The starting design was a 68-residue minibinder, modelled with its strands lying across a helix and neighbouring strands of its target, a catalase sequence from Enterobacterales. Every structure and binding verdict here came from computation, and none was checked by experiment.

Target: MEKDPSLSLYADAEGDVKGRVVAVLLNERTSAQDLVHLLQALQAQGVHSKLLYSRMGEVIADDGSPLPIAGTFAGSPSLTVDAVVVPGGDLSALSQSGDARYYLLEAYKHLKPILLAGDARQLTSVLQVPAQGEEGVIVTNALDTPAADTLLALMTAHRVWSRSPKIAAIPA

Starting design: GYSYFPLKEDGKAYVFVIDLETGIIINNKEVAEGSLVFRDPDNVIWAYDKKTDELTKIFDKEEYEKYR

Folding the sequences together gives this model.
């Protein structure tokens, strides 16, 4: 049963995002610049970020930095996070990952904000949304501070309620 | 425990601290570009700026206990 949008509006449309969690779906050679902008913006607002990958271990960012992996896509499902971000990087493995595709589709169906940066824009086809994005699906060339701020603003509403009619039309 | 990882952005350098139990980023600091970032035997994270001979503490166990 879908959540009643009117109750969400009464609760707190301008609510504090502190304590919310963003899943970051890492790819090979993830953009270090995208991550710096994202992680700083999230931490400044008290929003937590989890770096997820298809397997445990580490992923090397495009600046050569080893990134720690907090969990796998399957082990840290989108149910446990409030928004999903895919930074720029080499999408060849991520775009073919069934676990990653399922993660994004599940987050979308649960009305969660999604941000796709750089080559991650190709994942709009997985979500069946326009290539330039839509409300709640931010598509950007680079994950800069304005893009991160847009994501944070979407999170204050808890969910992307305008998406509800579209979800009802999607086959199970 | 906790660990760290560096990242670079537009000629700046940063050190992020991650809680290994939760995977959450719990601290970040800008450091001088080219700094050597390391962990000492007491698990204190430092950044050393070779140009100024300046040593900056990034994070330690006392700070971690306050976070937990």
């Amino acid at each position: 049963m879908e959540k009643d949008p009117s109750l969400s509006l009464y609760a707190d449309a301008e609510g504090d995002v502190k304590g919310r969690v963003v899943a970051v779906l890492l790819n090979e050679r993830t953009s270090a610049q995208d991550l710096v902008h994202l992680l700083q913006a999230l931490q400044a607002q008290g929003v937590h970020s989890k770096l997820l990958y298809s397997r445990m271990g580490e992923v090397i960012a495009d600046d050569g930095s080893p990134l720690p992996i907090a969990g796998t896509f399957a082990g840290s499902p989108s149910l446990t996070v409030d928004a999903v971000v895919v930074p720029g990087g080499d999408l060849s493995a991520l775009s073919q990952s069934g676990d990653a595709r399922y993660y994004l589709l599940e987050a979308y169906k649960h009305l969660k904000p999604i941000l796709l940066a750089g080559d991650a824009r190709q994942l709009t086809s997985v979500l069946q949304v326009p290539a330039q994005g839509e409300e709640g699906v931010i598509v950007t060339n680079a994950l800069d501070t304005p893009a991160a701020d847009t994501l944070l603003a979407l999170m204050t509403a808890h969910r992307v309620w305008s998406r509800s009619p579209k979800i009802a039309a999607i086959p199970a | 425990g906790y660990s760290y990882f560096p990242l670079k952005e537009d000629g700046k350098a940063y050190v992020f601290v991650i809680d290994l139990e939760t995977g959450i980023i719990i601290n970040n600091k800008e450091v001088a570009e080219g700094s050597l970032v390391f962990r000492d035997p007491d698990n204190v994270i430092w950044a050393y700026d070779k140009k100024t001979d300046e040593l900056t503490k990034i994070f330690d166990k006392e700070e971690y206990e306050k976070y937990r």

On the binder's first strand, Phe5 and Leu7 met a nonpolar patch that included target Leu35, Val36, Leu39 and Leu67. Binder Tyr14 and Phe16, on the second strand, rested against the target helix, while the third strand reached target Gln43 and His48. Hydrogen bonds ran along the margins, including links from binder Glu9 to target His37 and from binder Asp10 to target Gln33. This design was the first running best, and every swap below was made in the binder.

## Round 1: Asn28Met

With Asn28Met, the running best was predicted to be roughly matched as a binder of the target. On the third strand, Asn28 had hydrogen-bonded to target Gln40 and Gln43. Methionine lay against both and against Leu39, with a backbone hydrogen bond to Gln43, while binder Ile26 lost its own bond to that glutamine. Added packing seemed to offset the lost polar contacts, and the swap was not kept.

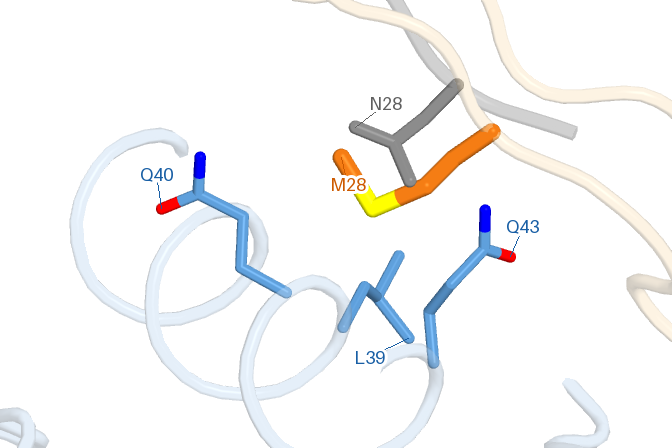
Asn28Met beside target Leu39, Gln40 and Gln43, with the old side chain gray, the new one orange and target residues blue. These views use one predicted model apiece and draw its polar contacts as dashes; the description keeps to bonds found in a majority of the models.

## Round 2: Phe5Val

For the Phe5Val variant, predicted affinity fell sharply relative to the running best. The phenylalanine ring had covered target Leu39, Leu67 and Pro68, and with valine the binder could not be placed reliably. Valine is also hydrophobic and suits a strand, but it was probably too short to span this patch.

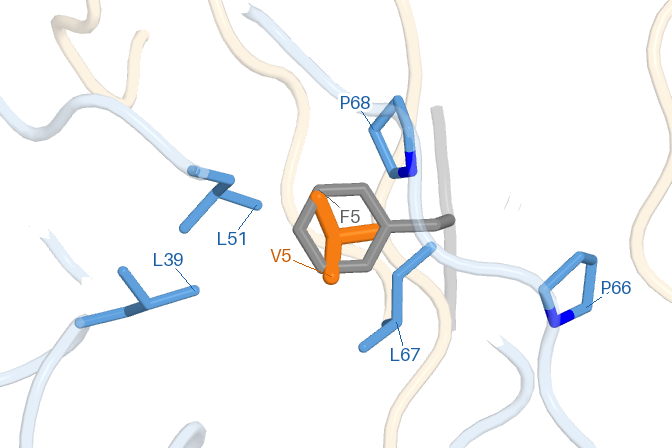
Phe5Val with target Leu39, Leu67 and Pro68.

## Round 3: Leu7Met

The Leu7Met variant was predicted to bind the target worse. Leu7 had nestled against Ala32, Leu35 and Val36 of the target helix, whereas the variant's position was uncertain. Methionine has a similar volume but is unbranched and more flexible, which suggested that shape mattered here as well as hydrophobicity.

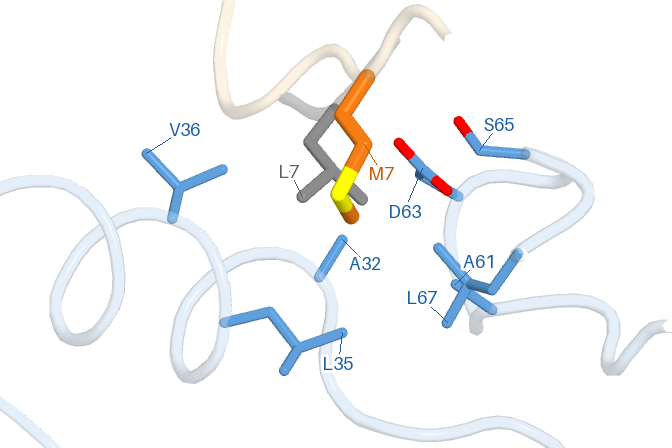
Leu7Met with target Ala32, Leu35, Val36 and Leu67.

## Round 4: Phe5Ala

Phe5Ala was expected to leave the binder far less able to bind the target. A methyl group replaced the ring that had met target Leu39, Leu67 and Pro68, and no dependable complex emerged. As with valine, the likely cause was too little side chain to bury that surface.

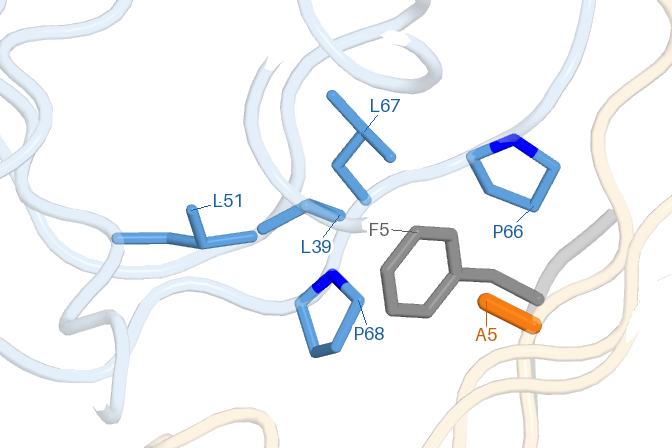
Phe5Ala with target Leu39, Leu67 and Pro68.

## Round 5: Gly23Glu and Ile24Asp

As a result of Gly23Glu and Ile24Asp, computed affinity decreased steeply. On the third strand, Gly23 had skimmed target Ser49, Lys50, Leu51 and Ala70, and Ile24 had leaned on His48. The variant found no trustworthy placement. Acids might seem good partners for the target's lysine, but glutamate may have crowded the space that glycine left open, and aspartate removed a hydrophobic contact. Their effects could not be separated.

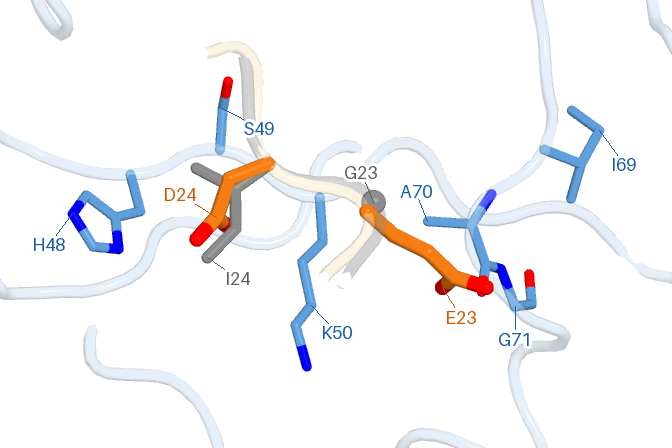
Gly23Glu and Ile24Asp, laid onto the earlier design's pose, near target His48, Ser49, Lys50 and Ala70.

## Round 6: Leu7Val

The Leu7Val variant bound less strongly, by prediction. Leucine's fit against target Ala32, Leu35 and Val36 gave way to an unresolved binding mode. Valine is a carbon shorter and branches nearer the backbone, so it probably could not reach as far into the hollow.

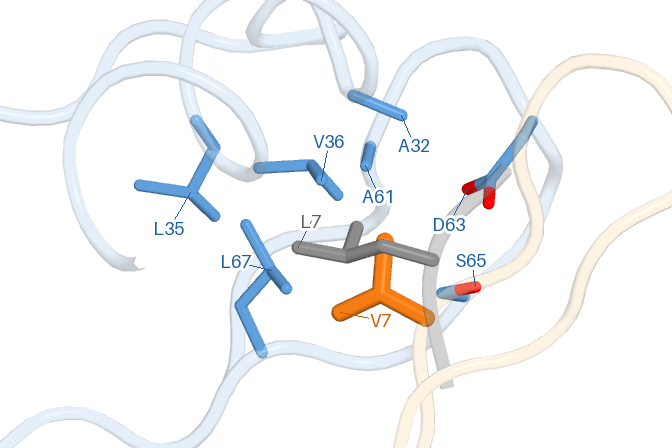
Leu7Val with target Ala32, Leu35 and Val36.

## Round 7: Leu7Val and Tyr14Phe

With Leu7Val and Tyr14Phe together, the running best was predicted to remain the better binder. Tyr14, on the second strand, had rested on target Val36 and Gln40, close to Leu7's site, and the variant's contacts could not be established. Leu7Val alone had given a similar result, so removing the tyrosine hydroxyl brought no evident rescue.

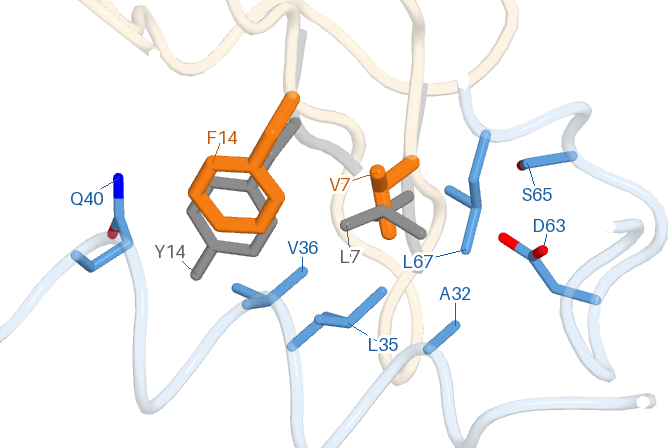
Leu7Val and Tyr14Phe with target Ala32, Leu35, Val36 and Gln40.

## Round 8: Ile25Met

For Ile25Met, modelled affinity fell below that of the running best. Ile25 had reached from the third strand to target Leu39, but the methionine variant could not be positioned with confidence. Isoleucine's branched side chain favors a strand and presents a compact surface, and flexible methionine may have done both jobs less well.

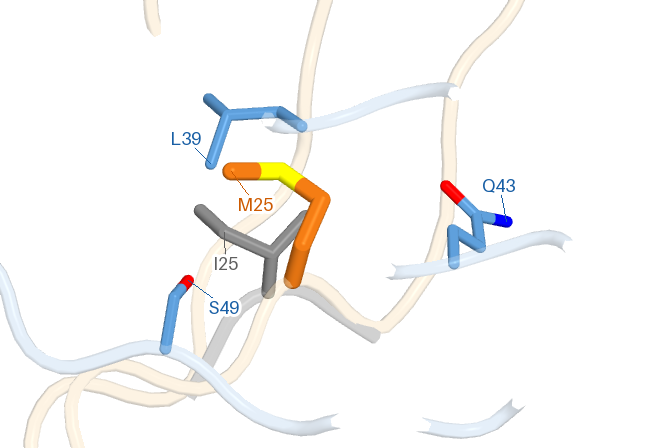
Ile25Met with target Leu39, Gln43 and Ser49.

## Round 9: Leu7Lys and Ile26Arg

The variant carrying Leu7Lys and Ile26Arg was predicted to bind much worse, and it had no reliable placement. Lysine brought a charge to where leucine had met target Ala32, Leu35 and Val36, and burying a charge without a partner is costly. Ile26 had bonded to target Gln43 through its backbone, which arginine could in principle also do. Lysine was the likelier culprit, though this pair could not prove it.

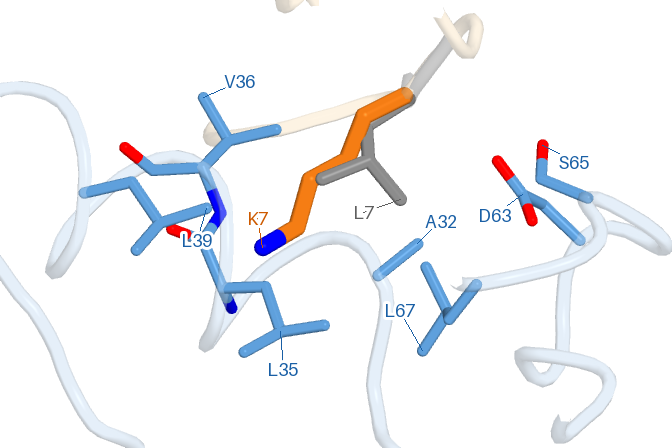
Leu7Lys, laid onto the earlier design's pose, among target Ala32, Leu35, Val36 and Leu67.

## Round 10: Leu7Lys and Tyr14Phe

Leu7Lys with Tyr14Phe was expected to leave the binder far less able to bind. Both original residues had touched target Val36, and the variant's arrangement was uncertain. The useful comparison was round 7, which also carried Phe14 but had valine at position 7. Lysine fared worse, suggesting that charge cost more here than a modest loss of size.

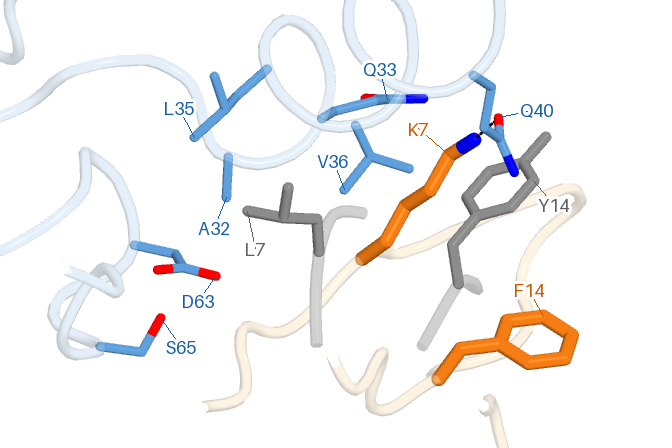
Leu7Lys and Tyr14Phe with target Ala32, Leu35, Val36 and Gln40.

## Round 11: Leu7Arg and Asn27His

After Leu7Arg and Asn27His, predicted affinity decreased greatly, and no credible complex formed in the model. Asn27 had only grazed target Gln43, so it had little contact to lose. A bulky, charged arginine in leucine's nonpolar site was the more plausible cause, although the histidine may have contributed.

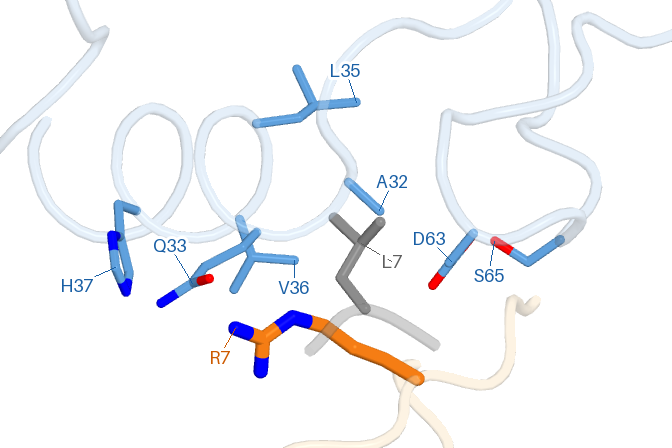
Leu7Arg with target Ala32, Leu35 and Val36.

## Round 12: Glu9Ala

The Glu9Ala variant was predicted to bind much more strongly, and it became the running best. On the first strand, Glu9 had lain against target Gln33, Val36 and His37, hydrogen-bonding to the histidine. Alanine kept the contacts with Gln33 and Val36, and the neighbouring binder Asp10 took up a hydrogen bond to His37.

The histidine thus still had a partner, while the binder was probably spared the cost of confining a long, charged side chain beside a valine. A residue that makes a hydrogen bond can still be worth replacing.

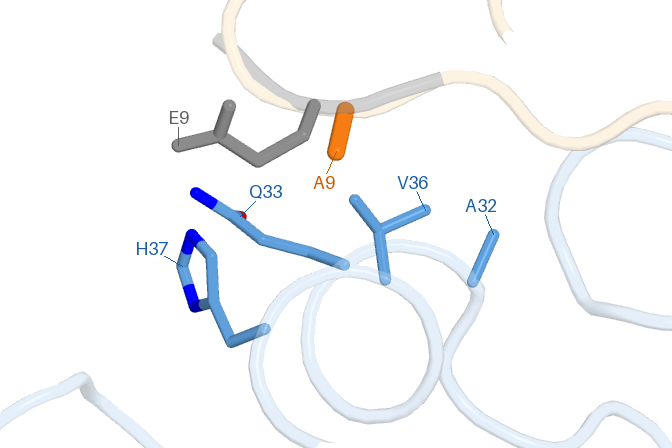
Glu9Ala with target Gln33, Val36 and His37.

## Round 13: Leu7Ala

Against Leu7Ala, the running best, now carrying Ala9, was predicted to be by far the better binder. Its Leu7 touched target Ala32, Leu35, Val36 and Leu67, whereas alanine merely brushed Val36, Asp63 and Ser65. Binder Phe5 gained contact with target Leu51, and binder Asp10 a backbone hydrogen bond to target Gln33, but these apparently could not make up for the emptied hollow.

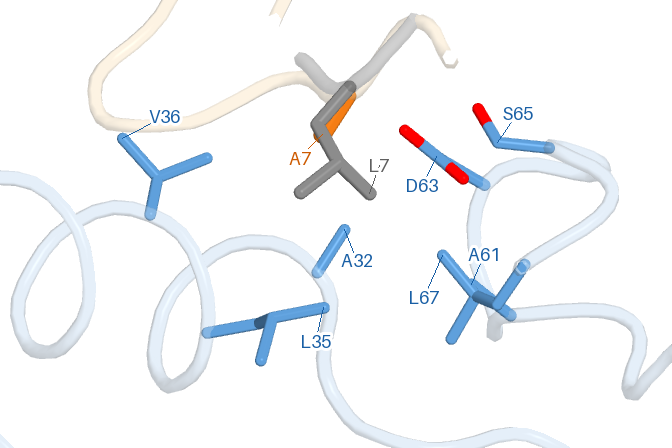
Leu7Ala with target Ala32, Leu35, Val36 and Leu67.

## Round 14: Ile18His and Ile24Leu

For the variant with Ile18His and Ile24Leu, predicted affinity rose, and both swaps were carried forward alongside Ala9. On the second strand, His18 lay against target Pro68, as isoleucine had. Leu24 kept its predecessor's contacts with target His48 and Lys50 and also reached Val21. Binder Tyr67, in the helix, came to rest on target His48, while binder Phe16 lost touch with target Gln40.

Broader packing around His48 was a plausible source of the gain, but neither swap was tried alone, so the credit belonged to the pair.

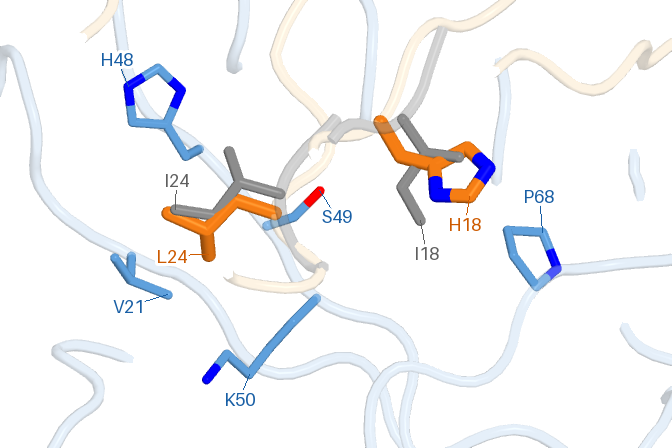
Ile24Leu and Ile18His with target Val21, His48, Lys50 and Pro68.

## Round 15: Thr22Glu

The Thr22Glu variant was predicted to bind far worse than the new running best. Thr22 sat in a loop, in only glancing contact with target Lys50, and the variant could not be placed dependably. So light a contact did not explain the loss. Glutamate may have disturbed the loop, and the nearby lysine was evidently not enough to favor an acid.

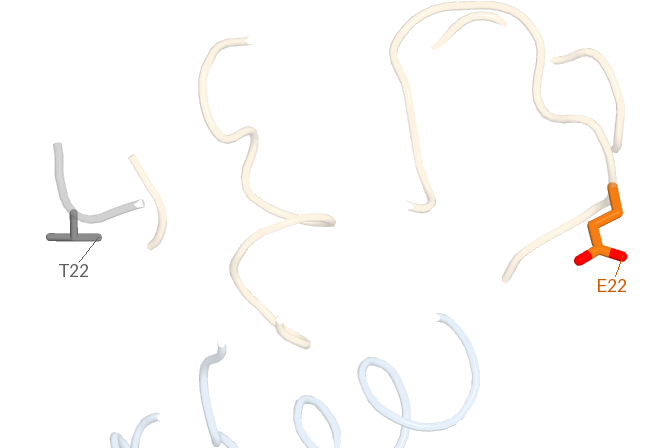
Thr22Glu, laid onto the earlier design's pose, with no target residue close enough to be drawn.

## Round 16: Ala9Leu and Ile26Gly

Ala9Leu with Ile26Gly was expected to leave the binder much less able to bind. Leu9 added target His37 to alanine's contacts with Gln33 and Val36, but binder Asp10 lost its hydrogen bonds to Gln33 and His37. Gly26, like Ile26 in the running best, hardly met the target. Binder Ile25 lost target Leu39, although binder Asn28 gained contact with target Gln43.

Leucine may have crowded out Asp10, consistent with the advantage of alanine over glutamate, while glycine may have loosened the third strand. Either could have driven the loss.

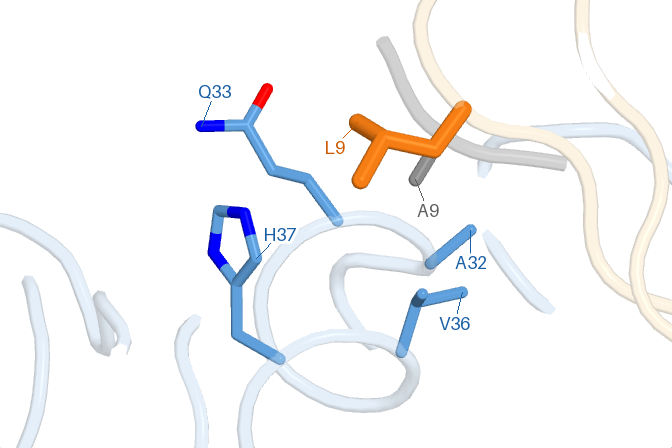
Ala9Leu with target Gln33, Val36 and His37.

## Round 17: Leu7Asp and Tyr67Phe

As a result of Leu7Asp and Tyr67Phe, modelled affinity dropped sharply, and the binding mode became uncertain. Aspartate put a short, charged group where leucine had met target Ala32, Leu35, Val36 and Leu67. Binder Tyr67, which had rested on target His48, lost only its hydroxyl. Earlier results at position 7 pointed to the aspartate, without isolating it.

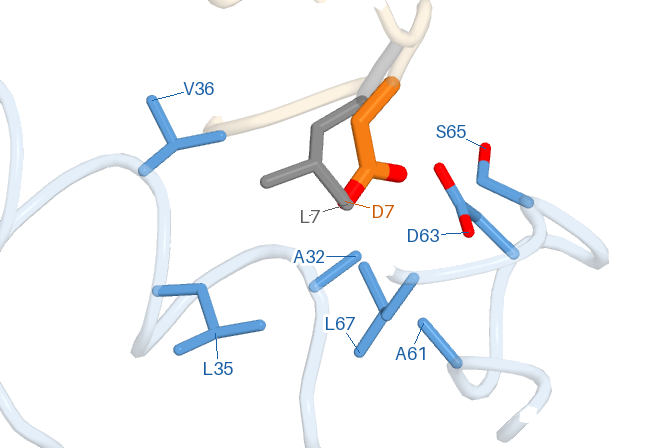
Leu7Asp, laid onto the earlier design's pose, among target Ala32, Leu35, Val36 and Leu67.

## Round 18: Asn27Tyr and Tyr67Asn

The variant with Asn27Tyr and Tyr67Asn was predicted to bind less strongly. Where Asn27 had grazed target Gln43, tyrosine settled against it and target Tyr10, and binder Asn28 gained a hydrogen bond to the backbone of target Leu39. Binder Asn67, however, gave up the contact with target His48 and only brushed Tyr10. The lost aromatic packing may have outweighed the additions, though the swaps were not tested separately.

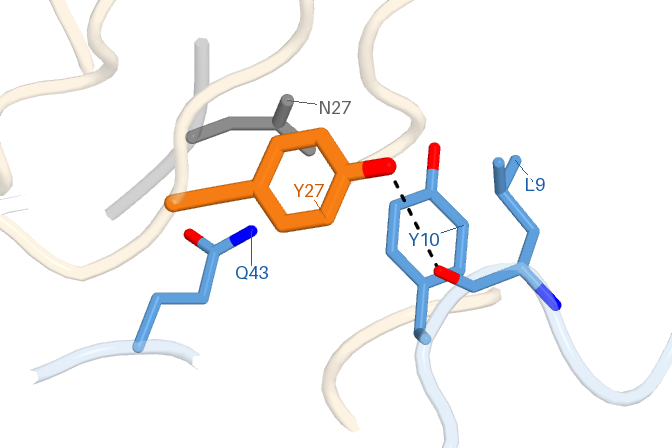
Asn27Tyr with target Leu9, Tyr10 and Gln43.

## What this target wants from a binder

The best design overall came from round 14 and carried Glu9Ala, Ile18His and Ile24Leu. It was predicted to bind far better than the start, with a confidently modelled interface.

Final design: GYSYFPLKADGKAYVFVHDLETGLIINNKEVAEGSLVFRDPDNVIWAYDKKTDELTKIFDKEEYEKYR

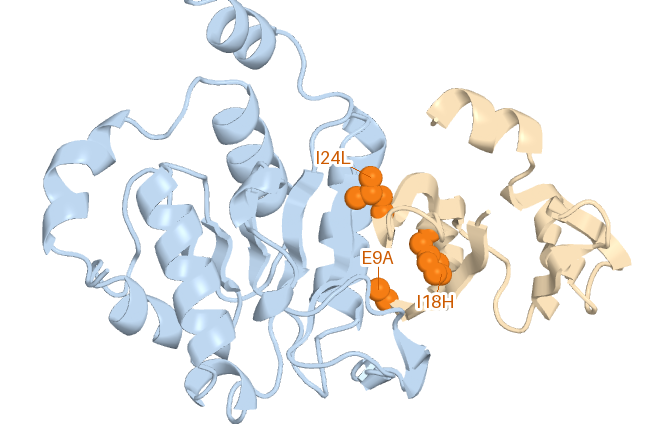
The whole final complex, with the target pale blue, the binder pale orange and the side chains that differ from the start as orange spheres.

The predictions favored a well-fitted hydrophobic centre: a large ring at binder position 5, over target Leu67 and Pro68, and leucine at position 7, against target Ala32, Leu35, Val36 and Leu67. Isoleucine was preferred to methionine at position 25, where it finally touched target Leu39 and Leu51 and made a backbone-to-backbone hydrogen bond with Ser49. Binder Tyr14 and Phe16 covered target Val36, although neither was tested alone.

At the margins, they favored a small residue at position 9, with binder Asp10 hydrogen-bonding to target Gln33 and His37. His18 and Leu24 were favored as a pair, with Leu24 and binder Tyr67 both meeting target His48. Backbone hydrogen bonds from binder Pro6 and Lys8 to target Ser65 and Asp63 were present in both the starting and final designs.

The predictions argued against shrinking Phe5, and against a smaller, more flexible or charged residue in place of Leu7. Designs with acids at positions 22 to 24 also fared poorly, as did those with bulk at position 9, though some of that evidence came from paired swaps.